The target is a cyclophilin-like domain-containing protein from Pasteurellaceae, possibly a single domain of it, with the sequence: MNVKITLDSGVYSATLANNPTSQSFWQQLPVTSTLDNYGSNEKVVYLKEKLSTQNAPVAYTGKTGDIAYYAPWGNIAMFLDKGPYAPGLIYMGKFNGDLTALSQSTQIKFERAE

The starting binder is an antibody Fv: VH: QVQLQESGPGLVKPSETLSLTCTVSGFSISGYHWHWVRQAPGKGLEWLGVILRPGKAHYNTPFTSRLTISVDTSKNQFSLKLSSVTAADTAVYYCARDDDYLIVHWGQGTLVTVSS VL: EIVLTQSPDFQSVTPKEKVTITCRASQSVEANLHWYQQKPDQSPKLLIKHASTLESGIPSRFSGSGSGTDFTLTINSLEAEDAATYYCQQNYTSLLTFGQGTKLEIK

In silico complex, binder last:
Amino acid sequence: MNVKITLDSGVYSATLANNPTSQSFWQQLPVTSTLDNYGSNEKVVYLKEKLSTQNAPVAYTGKTGDIAYYAPWGNIAMFLDKGPYAPGLIYMGKFNGDLTALSQSTQIKFERAE
Amino acid sequence: QVQLQESGPGLVKPSETLSLTCTVSGFSISGYHWHWVRQAPGKGLEWLGVILRPGKAHYNTPFTSRLTISVDTSKNQFSLKLSSVTAADTAVYYCARDDDYLIVHWGQGTLVTVSS
Amino acid sequence: EIVLTQSPDFQSVTPKEKVTITCRASQSVEANLHWYQQKPDQSPKLLIKHASTLESGIPSRFSGSGSGTDFTLTINSLEAEDAATYYCQQNYTSLLTFGQGTKLEIK
């Protein structure tokens, strides 16, 4: 599933995996939100509605460029660098754009690209 | 190095509002999640809630009607207000920061007594 | 709400002994179980994260094990400074809970 991502600096793309969590996010698109920092290695989007956790693995360690869902707080996490091992974190896909653009952005919009 | 310090009145009358502030130094409050935890004398730890960003908080179920957690980024502070207090709310109150989704950095704690 | 039940509530122990504390969750918390130490008149300190990973700066005599509903904190060769109350804590859901605590005293 291909997603168009609009940041402060421009337009980029992401590729979502085919799993129930990513599919539930896809059904909520378009999503416009603030893009907040969490620590030094994540950008986060706090969703109004939780995503499906059906059949999700119990944990994940975020990798540079990953898009994931952190179920306990109901947020999308976009990784600028390697993240910690995190129970309740669910892989969703990859950001295909410039990580510096992501790091510097304060707003984000997700739209279906296909 | 993150340093957290609780402040507020040590004595609160029943039915009034308990109000505490946590001042964060050595680090910006933005970009982390901030917790309140309390401990009644001789008892265990009780999680009260977390604030993720201005206007976005999660509260422990018994406190959803009485508890407000807020953040003031300009003062680098976050706060707790607990309304309609009783003697059961007498406790040491800790503020804390989560780090990698874990509560790691704790304040020193401040005792609040609810008494006439 | 996920209830964490620790055992024992209290244990009087001799230095250099191996000490085992258990935590049982009312439902599976997978590996989202953490251990804290609290010495008298001090703030809690994280010891073990994600059931078995030692936090930086914690002595290797501490170890954790378990997953799902049954968890164990082990202190191998107890030292006098380990006299404290120990708490398990889960963050599997957005409603964080602590166990009731296990107090260790040195004979």

The site spans target strands bearing Asp36, Tyr38, Glu42, Tyr46, Tyr70 and Asn75, a helical segment with Pro72 and Trp73, and a loop from Pro84 to Gly88. VH covers the strands, and both antibody chains meet the helical segment and the loop. Numbering is sequential along each chain, and binder residues are marked VH or VL.

All structures, and all gains, losses and neutral effects, are computational estimates rather than measurements. Each variant is built on and compared with the baseline, the best design up to that point.

## Variant 1: VH His33

With arginine in place of VH His33, predicted binding gets better. In CDR-H1, the histidine rests against target Tyr38 and hydrogen-bonds to target Tyr46. Arginine keeps both interactions, adds packing against target Tyr46 and Trp73, and forms a hydrogen bond to target Asn75. Its reach and its flat guanidinium group, rich in hydrogen-bond donors, probably suit this mixture of aromatic and polar side chains. The substitution is carried forward.

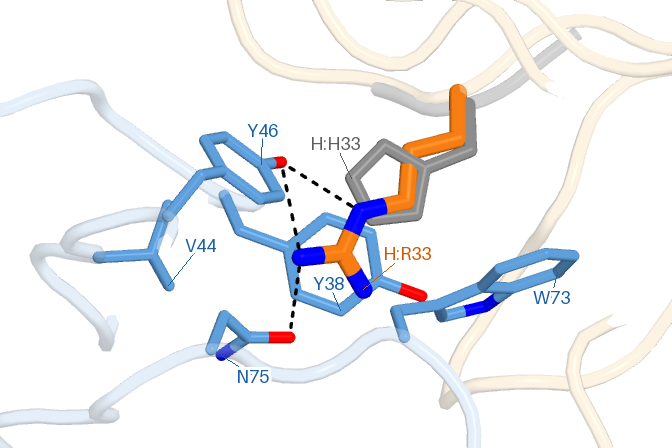
Arginine (orange) in place of VH His33 (gray), with target Tyr38, Val44, Tyr46, Trp73 and Asn75 in blue. Only one of the repeated predictions is pictured each time, with dashes for its possible hydrogen bonds; only those that persist from model to model count as bonds in the text.

## Variant 2: VH Arg53

Against the baseline, the variant with histidine in place of VH Arg53 ranks far lower for predicted binding. The CDR-H2 arginine forms a salt bridge with target Asp36 and lies against target Tyr46. Histidine cannot be placed reliably, so its contacts are unknown. Being shorter and mostly uncharged, it is unlikely to preserve the salt bridge, which may account for the loss. Arginine stays.

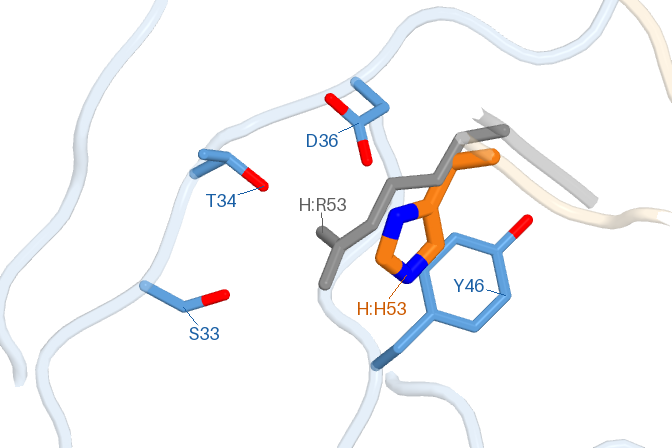
Histidine in place of VH Arg53, with target Thr34, Asp36 and Tyr46.

## Variant 3: VL Ser94

Tyrosine in place of VL Ser94 lowers predicted affinity. Either residue at this CDR-L3 position touches target Trp73 and makes a main-chain hydrogen bond to the backbone of target Pro72. The larger ring finds no new partner, and the contacts do not explain the decline. Serine is retained.

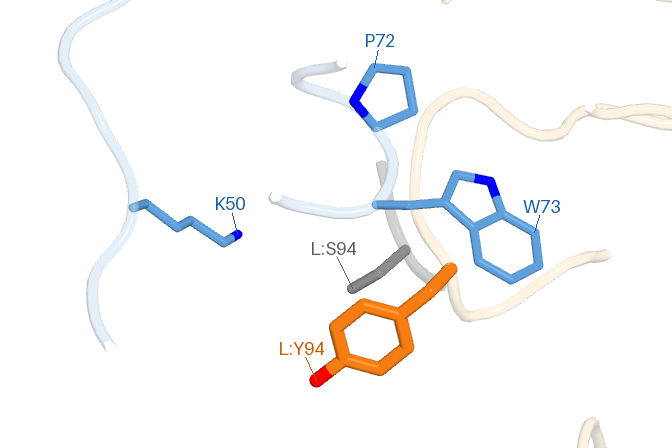
Tyrosine in place of VL Ser94, with target Lys50, Pro72 and Trp73.

## Variant 4: VH Asp98

With glutamate in place of VH Asp98, modelled binding gets much better. Both acids hydrogen-bond from CDR-H3 to target Tyr38, while the backbone of nearby VH Asp100 loses its bond to that tyrosine in the variant. The extra methylene may let the carboxylate meet its partner with better geometry, although the contacts alone do not account for so large a gain. This variant becomes the baseline.

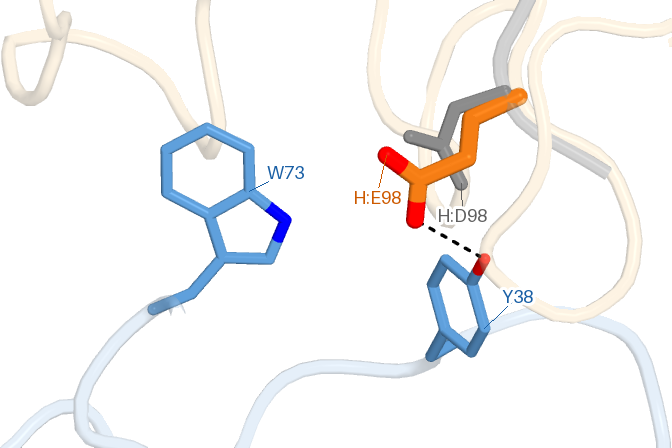
Glutamate in place of VH Asp98, with target Tyr38 and Trp73.

## Variant 5: VH Asp100

The variant with isoleucine in place of VH Asp100 ranks far below the baseline for computed binding. Both CDR-H3 side chains lie against target Pro84, and VH Glu98 even gains a hydrogen bond to target Trp73. The contacts therefore leave the drop unexplained. One possibility is that the loop needs a small polar residue here and accommodates a branched hydrocarbon poorly. Aspartate is kept.

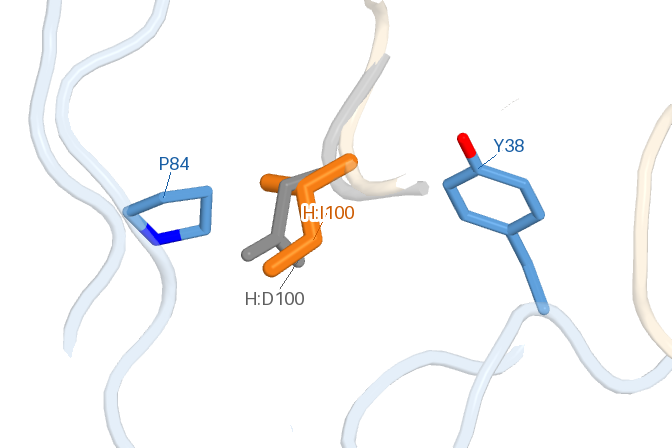
Isoleucine in place of VH Asp100, with target Tyr38 and Pro84.

## Variant 6: VL Thr93

Methionine in place of VL Thr93 reduces expected affinity. This CDR-L3 position only grazes target Pro72 with either side chain. Elsewhere, VL Asn32 loses a hydrogen bond that it makes to the backbone of target Pro87 in the baseline, so the cost may arise indirectly, through a shift in the neighbouring loop. Threonine remains.

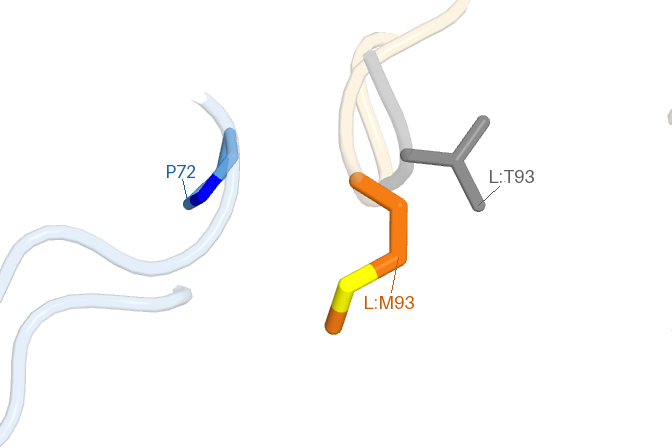
Methionine in place of VL Thr93, with target Pro72.

## Variant 7: VL Asn32

With leucine in place of VL Asn32, predicted binding gets much worse. The CDR-L1 asparagine both rests on target Pro87 and hydrogen-bonds to its backbone. Leucine is similar in size and preserves the packing, but its side chain cannot form the bond. The polar amide thus appears to matter more than filling the space, and the baseline is unchanged.

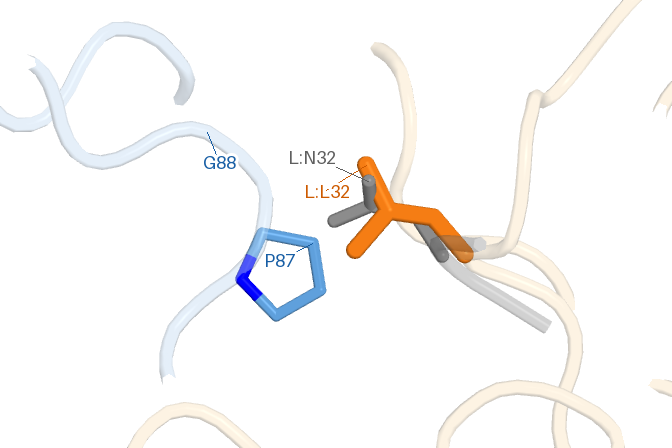
Leucine in place of VL Asn32, with target Pro87 and Gly88.

## Variant 8: VH Lys56

Compared with the baseline, the variant with leucine in place of VH Lys56 ranks higher for predicted binding. Both residues pack from CDR-H2 against target Tyr46. An uncharged, nonpolar side chain may suit that ring better because it has no ammonium group to keep solvated. Two gains elsewhere could also contribute: VH Glu98 hydrogen-bonds to target Trp73, and VH Tyr101 packs against target Glu42. Leucine is carried forward.

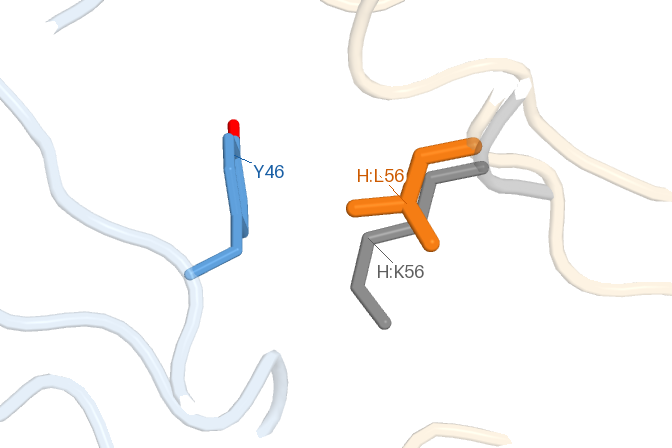
Leucine in place of VH Lys56, with target Tyr46.

## Variant 9: VL Asn32

Tryptophan in place of VL Asn32 sharply lowers modelled affinity. The indole spreads over target Ala59, Tyr85, Ala86 and Pro87, but lacks the asparagine's hydrogen bond to the backbone of that proline. VL Ala31 also loses contact with target Pro87, and VH Glu98 its bond to target Trp73. As with leucine at this position, nonpolar contact seems unable to replace a well-placed amide. Asparagine stays.

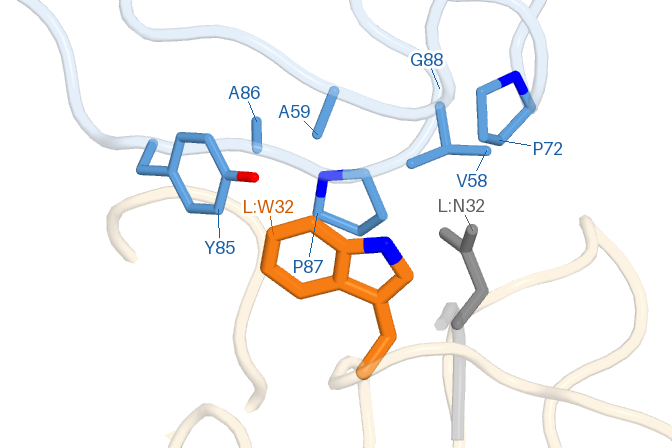
Tryptophan in place of VL Asn32, with target Ala59, Tyr85, Ala86 and Pro87 among the residues shown.

## Variant 10: VH His58

With valine in place of VH His58, computed binding stays about where it was. Both side chains touch target Trp73 from CDR-H2, which suggests that this contact does not require a ring. VH Leu52 gains a backbone hydrogen bond to target Tyr46, with no evident net benefit. The baseline keeps histidine.

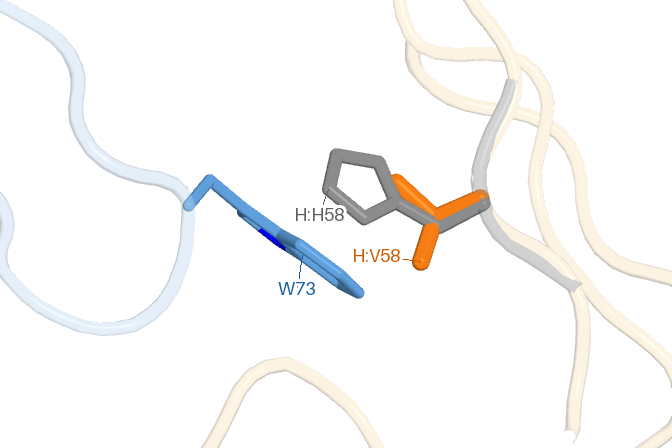
Valine in place of VH His58, with target Trp73.

## Variant 11: VH Leu52

The variant with methionine in place of VH Leu52 ranks about level with the baseline for predicted binding. Like leucine, methionine contacts both target Tyr46 and Trp73 from CDR-H2. Around it, VH Glu98 gains packing against target Tyr38 but loses its bond to target Trp73, while VH Trp47 and VH Arg53 lose contact with target Trp73 and Tyr46, respectively. The flexible nonpolar chain appears to be an adequate substitute despite these shifts, but leucine is retained.

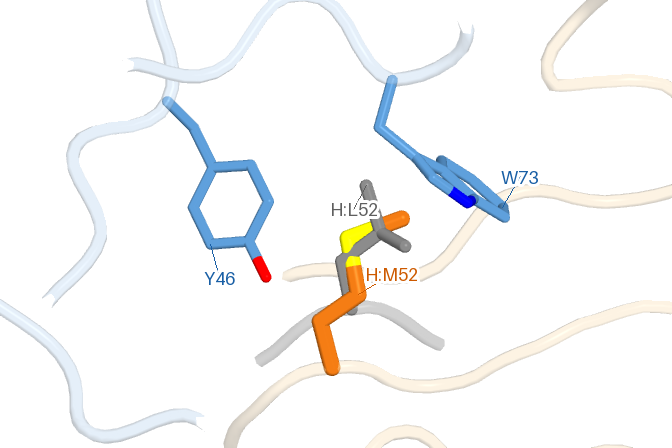
Methionine in place of VH Leu52, with target Tyr46 and Trp73.

## Variant 12: VL Tyr92

Lysine in place of VL Tyr92 raises predicted affinity. Neither residue makes more than glancing contact with target Pro72 from CDR-L3. The new interactions appear on the other chain, where VH Arg53 packs against and hydrogen-bonds to target Thr34. These may contribute, but the local contacts do not show how the substitution would bring them about. Lysine enters the baseline.

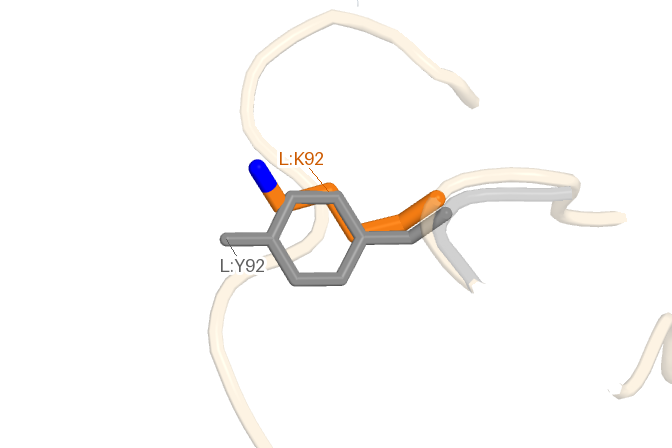
Lysine in place of VL Tyr92, with no target residue near enough to be shown.

## Variant 13: VH Tyr101

With leucine in place of VH Tyr101, expected binding gets much worse. The CDR-H3 tyrosine sits among target Tyr38, Glu42, Tyr70, Pro84 and Ala86 and hydrogen-bonds to the glutamate. Leucine keeps only the backbone bond to target Tyr38 and the packing against target Tyr38 and Tyr70.

Losses extend across the interface: VH Glu98 and VL Asn32 give up their bonds to target Trp73 and Pro87, and VH Arg53 its packing against target Asp36. This part of the site probably needs both the breadth of the ring and its hydroxyl, although the variant does not separate the two. Tyrosine is kept.

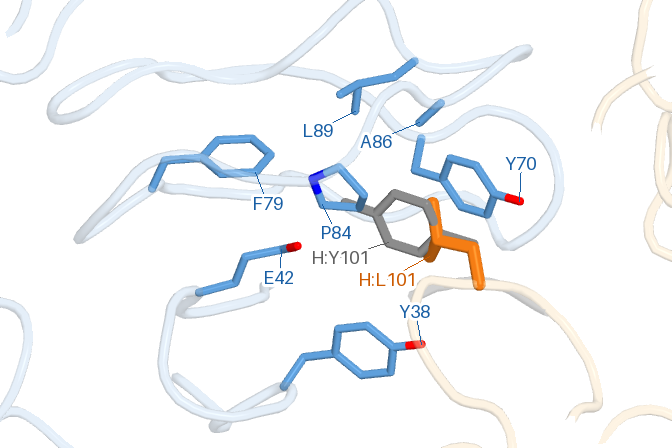
Leucine in place of VH Tyr101, with target residues including Tyr38, Glu42, Tyr70, Pro84 and Ala86.

## Variant 14: VL Ala31

Against the baseline, the variant with isoleucine in place of VL Ala31 ranks about equally for modelled binding. The CDR-L1 alanine touches only target Pro87, whereas isoleucine also reaches target Val58 and Tyr85. There appears to be room for a larger side chain, but little reward for filling it. Alanine remains.

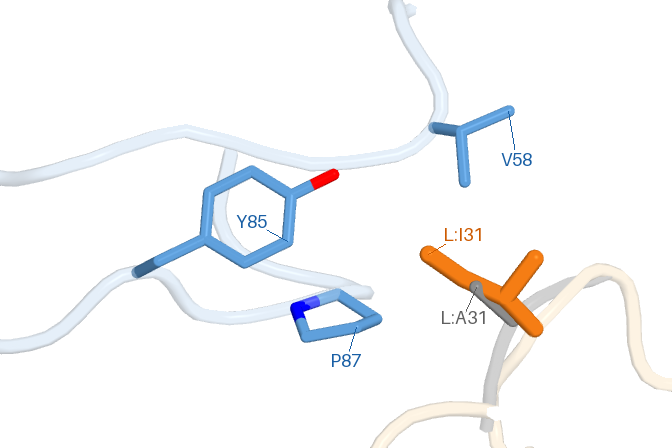
Isoleucine in place of VL Ala31, with target Val58, Tyr85 and Pro87.

## Variant 15: VH Leu52

Isoleucine in place of VH Leu52 lowers computed affinity. Contact with target Tyr46 and Trp73 persists, but the backbone hydrogen bond that leucine makes to target Tyr46 in the current baseline disappears. VH Trp47 loses its packing against target Trp73, as does VH Arg53 against target Thr34 and Tyr46, while VL Ser94 gains a main-chain bond to target Pro72. Since methionine is tolerated here, the likely difficulty is that isoleucine branches next to the backbone and disturbs the loop. Leucine stays.

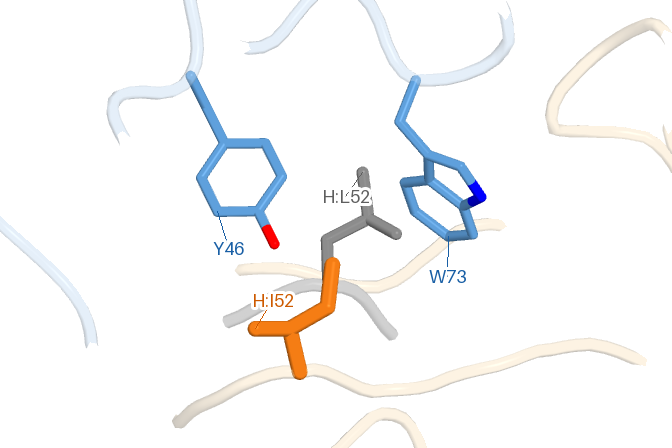
Isoleucine in place of VH Leu52, with target Tyr46 and Trp73.

## Variant 16: VH Glu98

With proline in place of VH Glu98, predicted binding gets much worse. Glutamate lies against target Tyr38 and hydrogen-bonds to both it and target Trp73, whereas proline only brushes the tyrosine. VH His35 replaces VH Trp47 against target Trp73, and VH Arg53 loses packing against target Thr34 and Asp36. Removal of the carboxylate is a plausible cause, perhaps compounded by proline's constraint on the CDR-H3 backbone. Glutamate is retained.

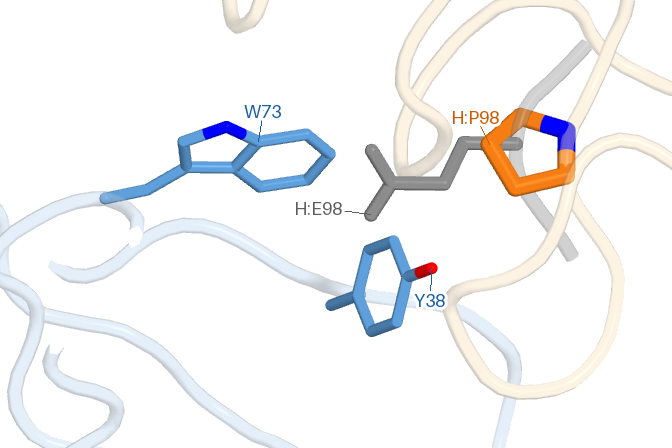
Proline in place of VH Glu98, with target Tyr38 and Trp73.

## Variant 17: VH Leu56

The variant with methionine in place of VH Leu56 ranks roughly alongside the baseline for predicted binding. Each side chain rests against target Tyr46. Taken with the comparison to lysine, this suggests that nonpolar character matters more here than exact shape. The baseline keeps leucine.

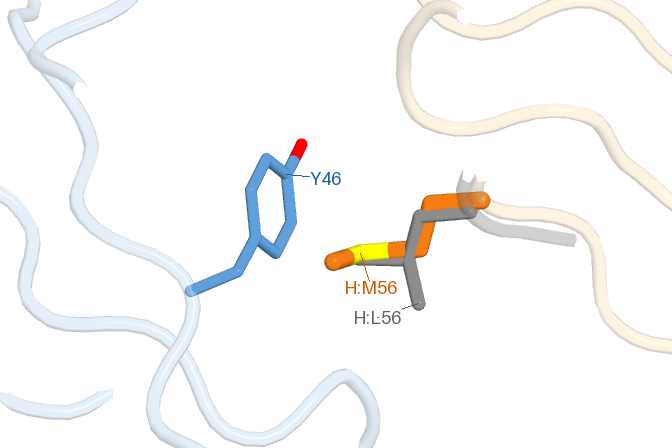
Methionine in place of VH Leu56, with target Tyr46.

## Variant 18: VH His58

Tyrosine in place of VH His58 keeps expected affinity close to baseline. It contacts target Trp73, as histidine and valine do. Three quite different side chains perform alike, which points to a permissive position. Histidine is kept.

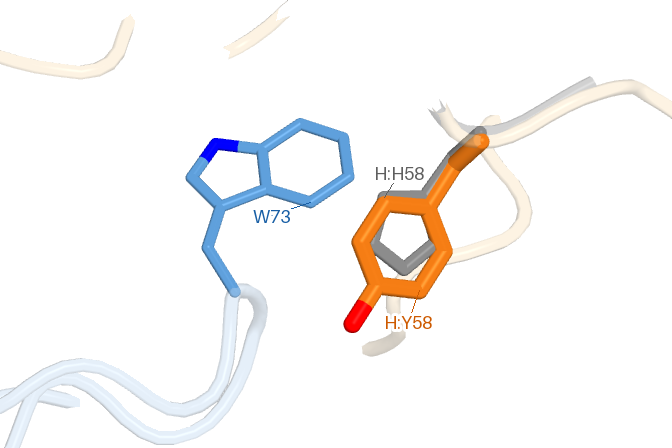
Tyrosine in place of VH His58, with target Trp73.

## Final design

The best design overall is variant 12, which combines VH Arg33, VH Leu56, VH Glu98 and VL Lys92. It ranks far above the starting Fv for predicted binding, and its interface is modelled with confidence.

Its sequence is: VH: QVQLQESGPGLVKPSETLSLTCTVSGFSISGYRWHWVRQAPGKGLEWLGVILRPGLAHYNTPFTSRLTISVDTSKNQFSLKLSSVTAADTAVYYCAREDDYLIVHWGQGTLVTVSS VL: EIVLTQSPDFQSVTPKEKVTITCRASQSVEANLHWYQQKPDQSPKLLIKHASTLESGIPSRFSGSGSGTDFTLTINSLEAEDAATYYCQQNKTSLLTFGQGTKLEIK

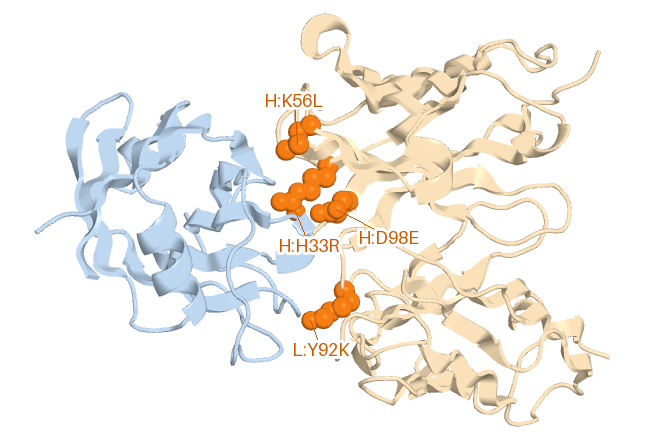
The final complex, with the target in pale blue, the binder in pale orange and the side chains that differ from the start as orange spheres.

## What the target wants from a binder

The predictions favor a binder that surrounds target Tyr38, Tyr46 and Trp73 with both packing and well-placed polar groups. VH carries most of this interface. Arginine at VH 33 engages all three aromatics and target Asn75, and glutamate at VH 98, much preferred to aspartate, bonds to target Tyr38 and Trp73. Tyrosine at VH 101 packs broadly and bonds to target Glu42, while arginine at VH 53 pairs with target Asp36. Asparagine at VL 32 secures the backbone of target Pro87.

Beside target Tyr46, the models favor leucine or methionine at VH 52 and VH 56. They also prefer aspartate at VH 100 and lysine at VL 92, for reasons the direct contacts leave open. VH 58 and VL 31 tolerate the alternatives tried.

The largest predicted penalties come from replacing VH Arg53, VH Glu98, VH Asp100, VH Tyr101 or VL Asn32 with side chains that lack their charge or hydrogen-bonding pattern. Isoleucine at VH 52, methionine at VL 93 and tyrosine at VL 94 are also best avoided. Bulk added merely to touch more of the target brings no predicted gain at VL 31, and is costly at VL 32, where it displaces a hydrogen bond.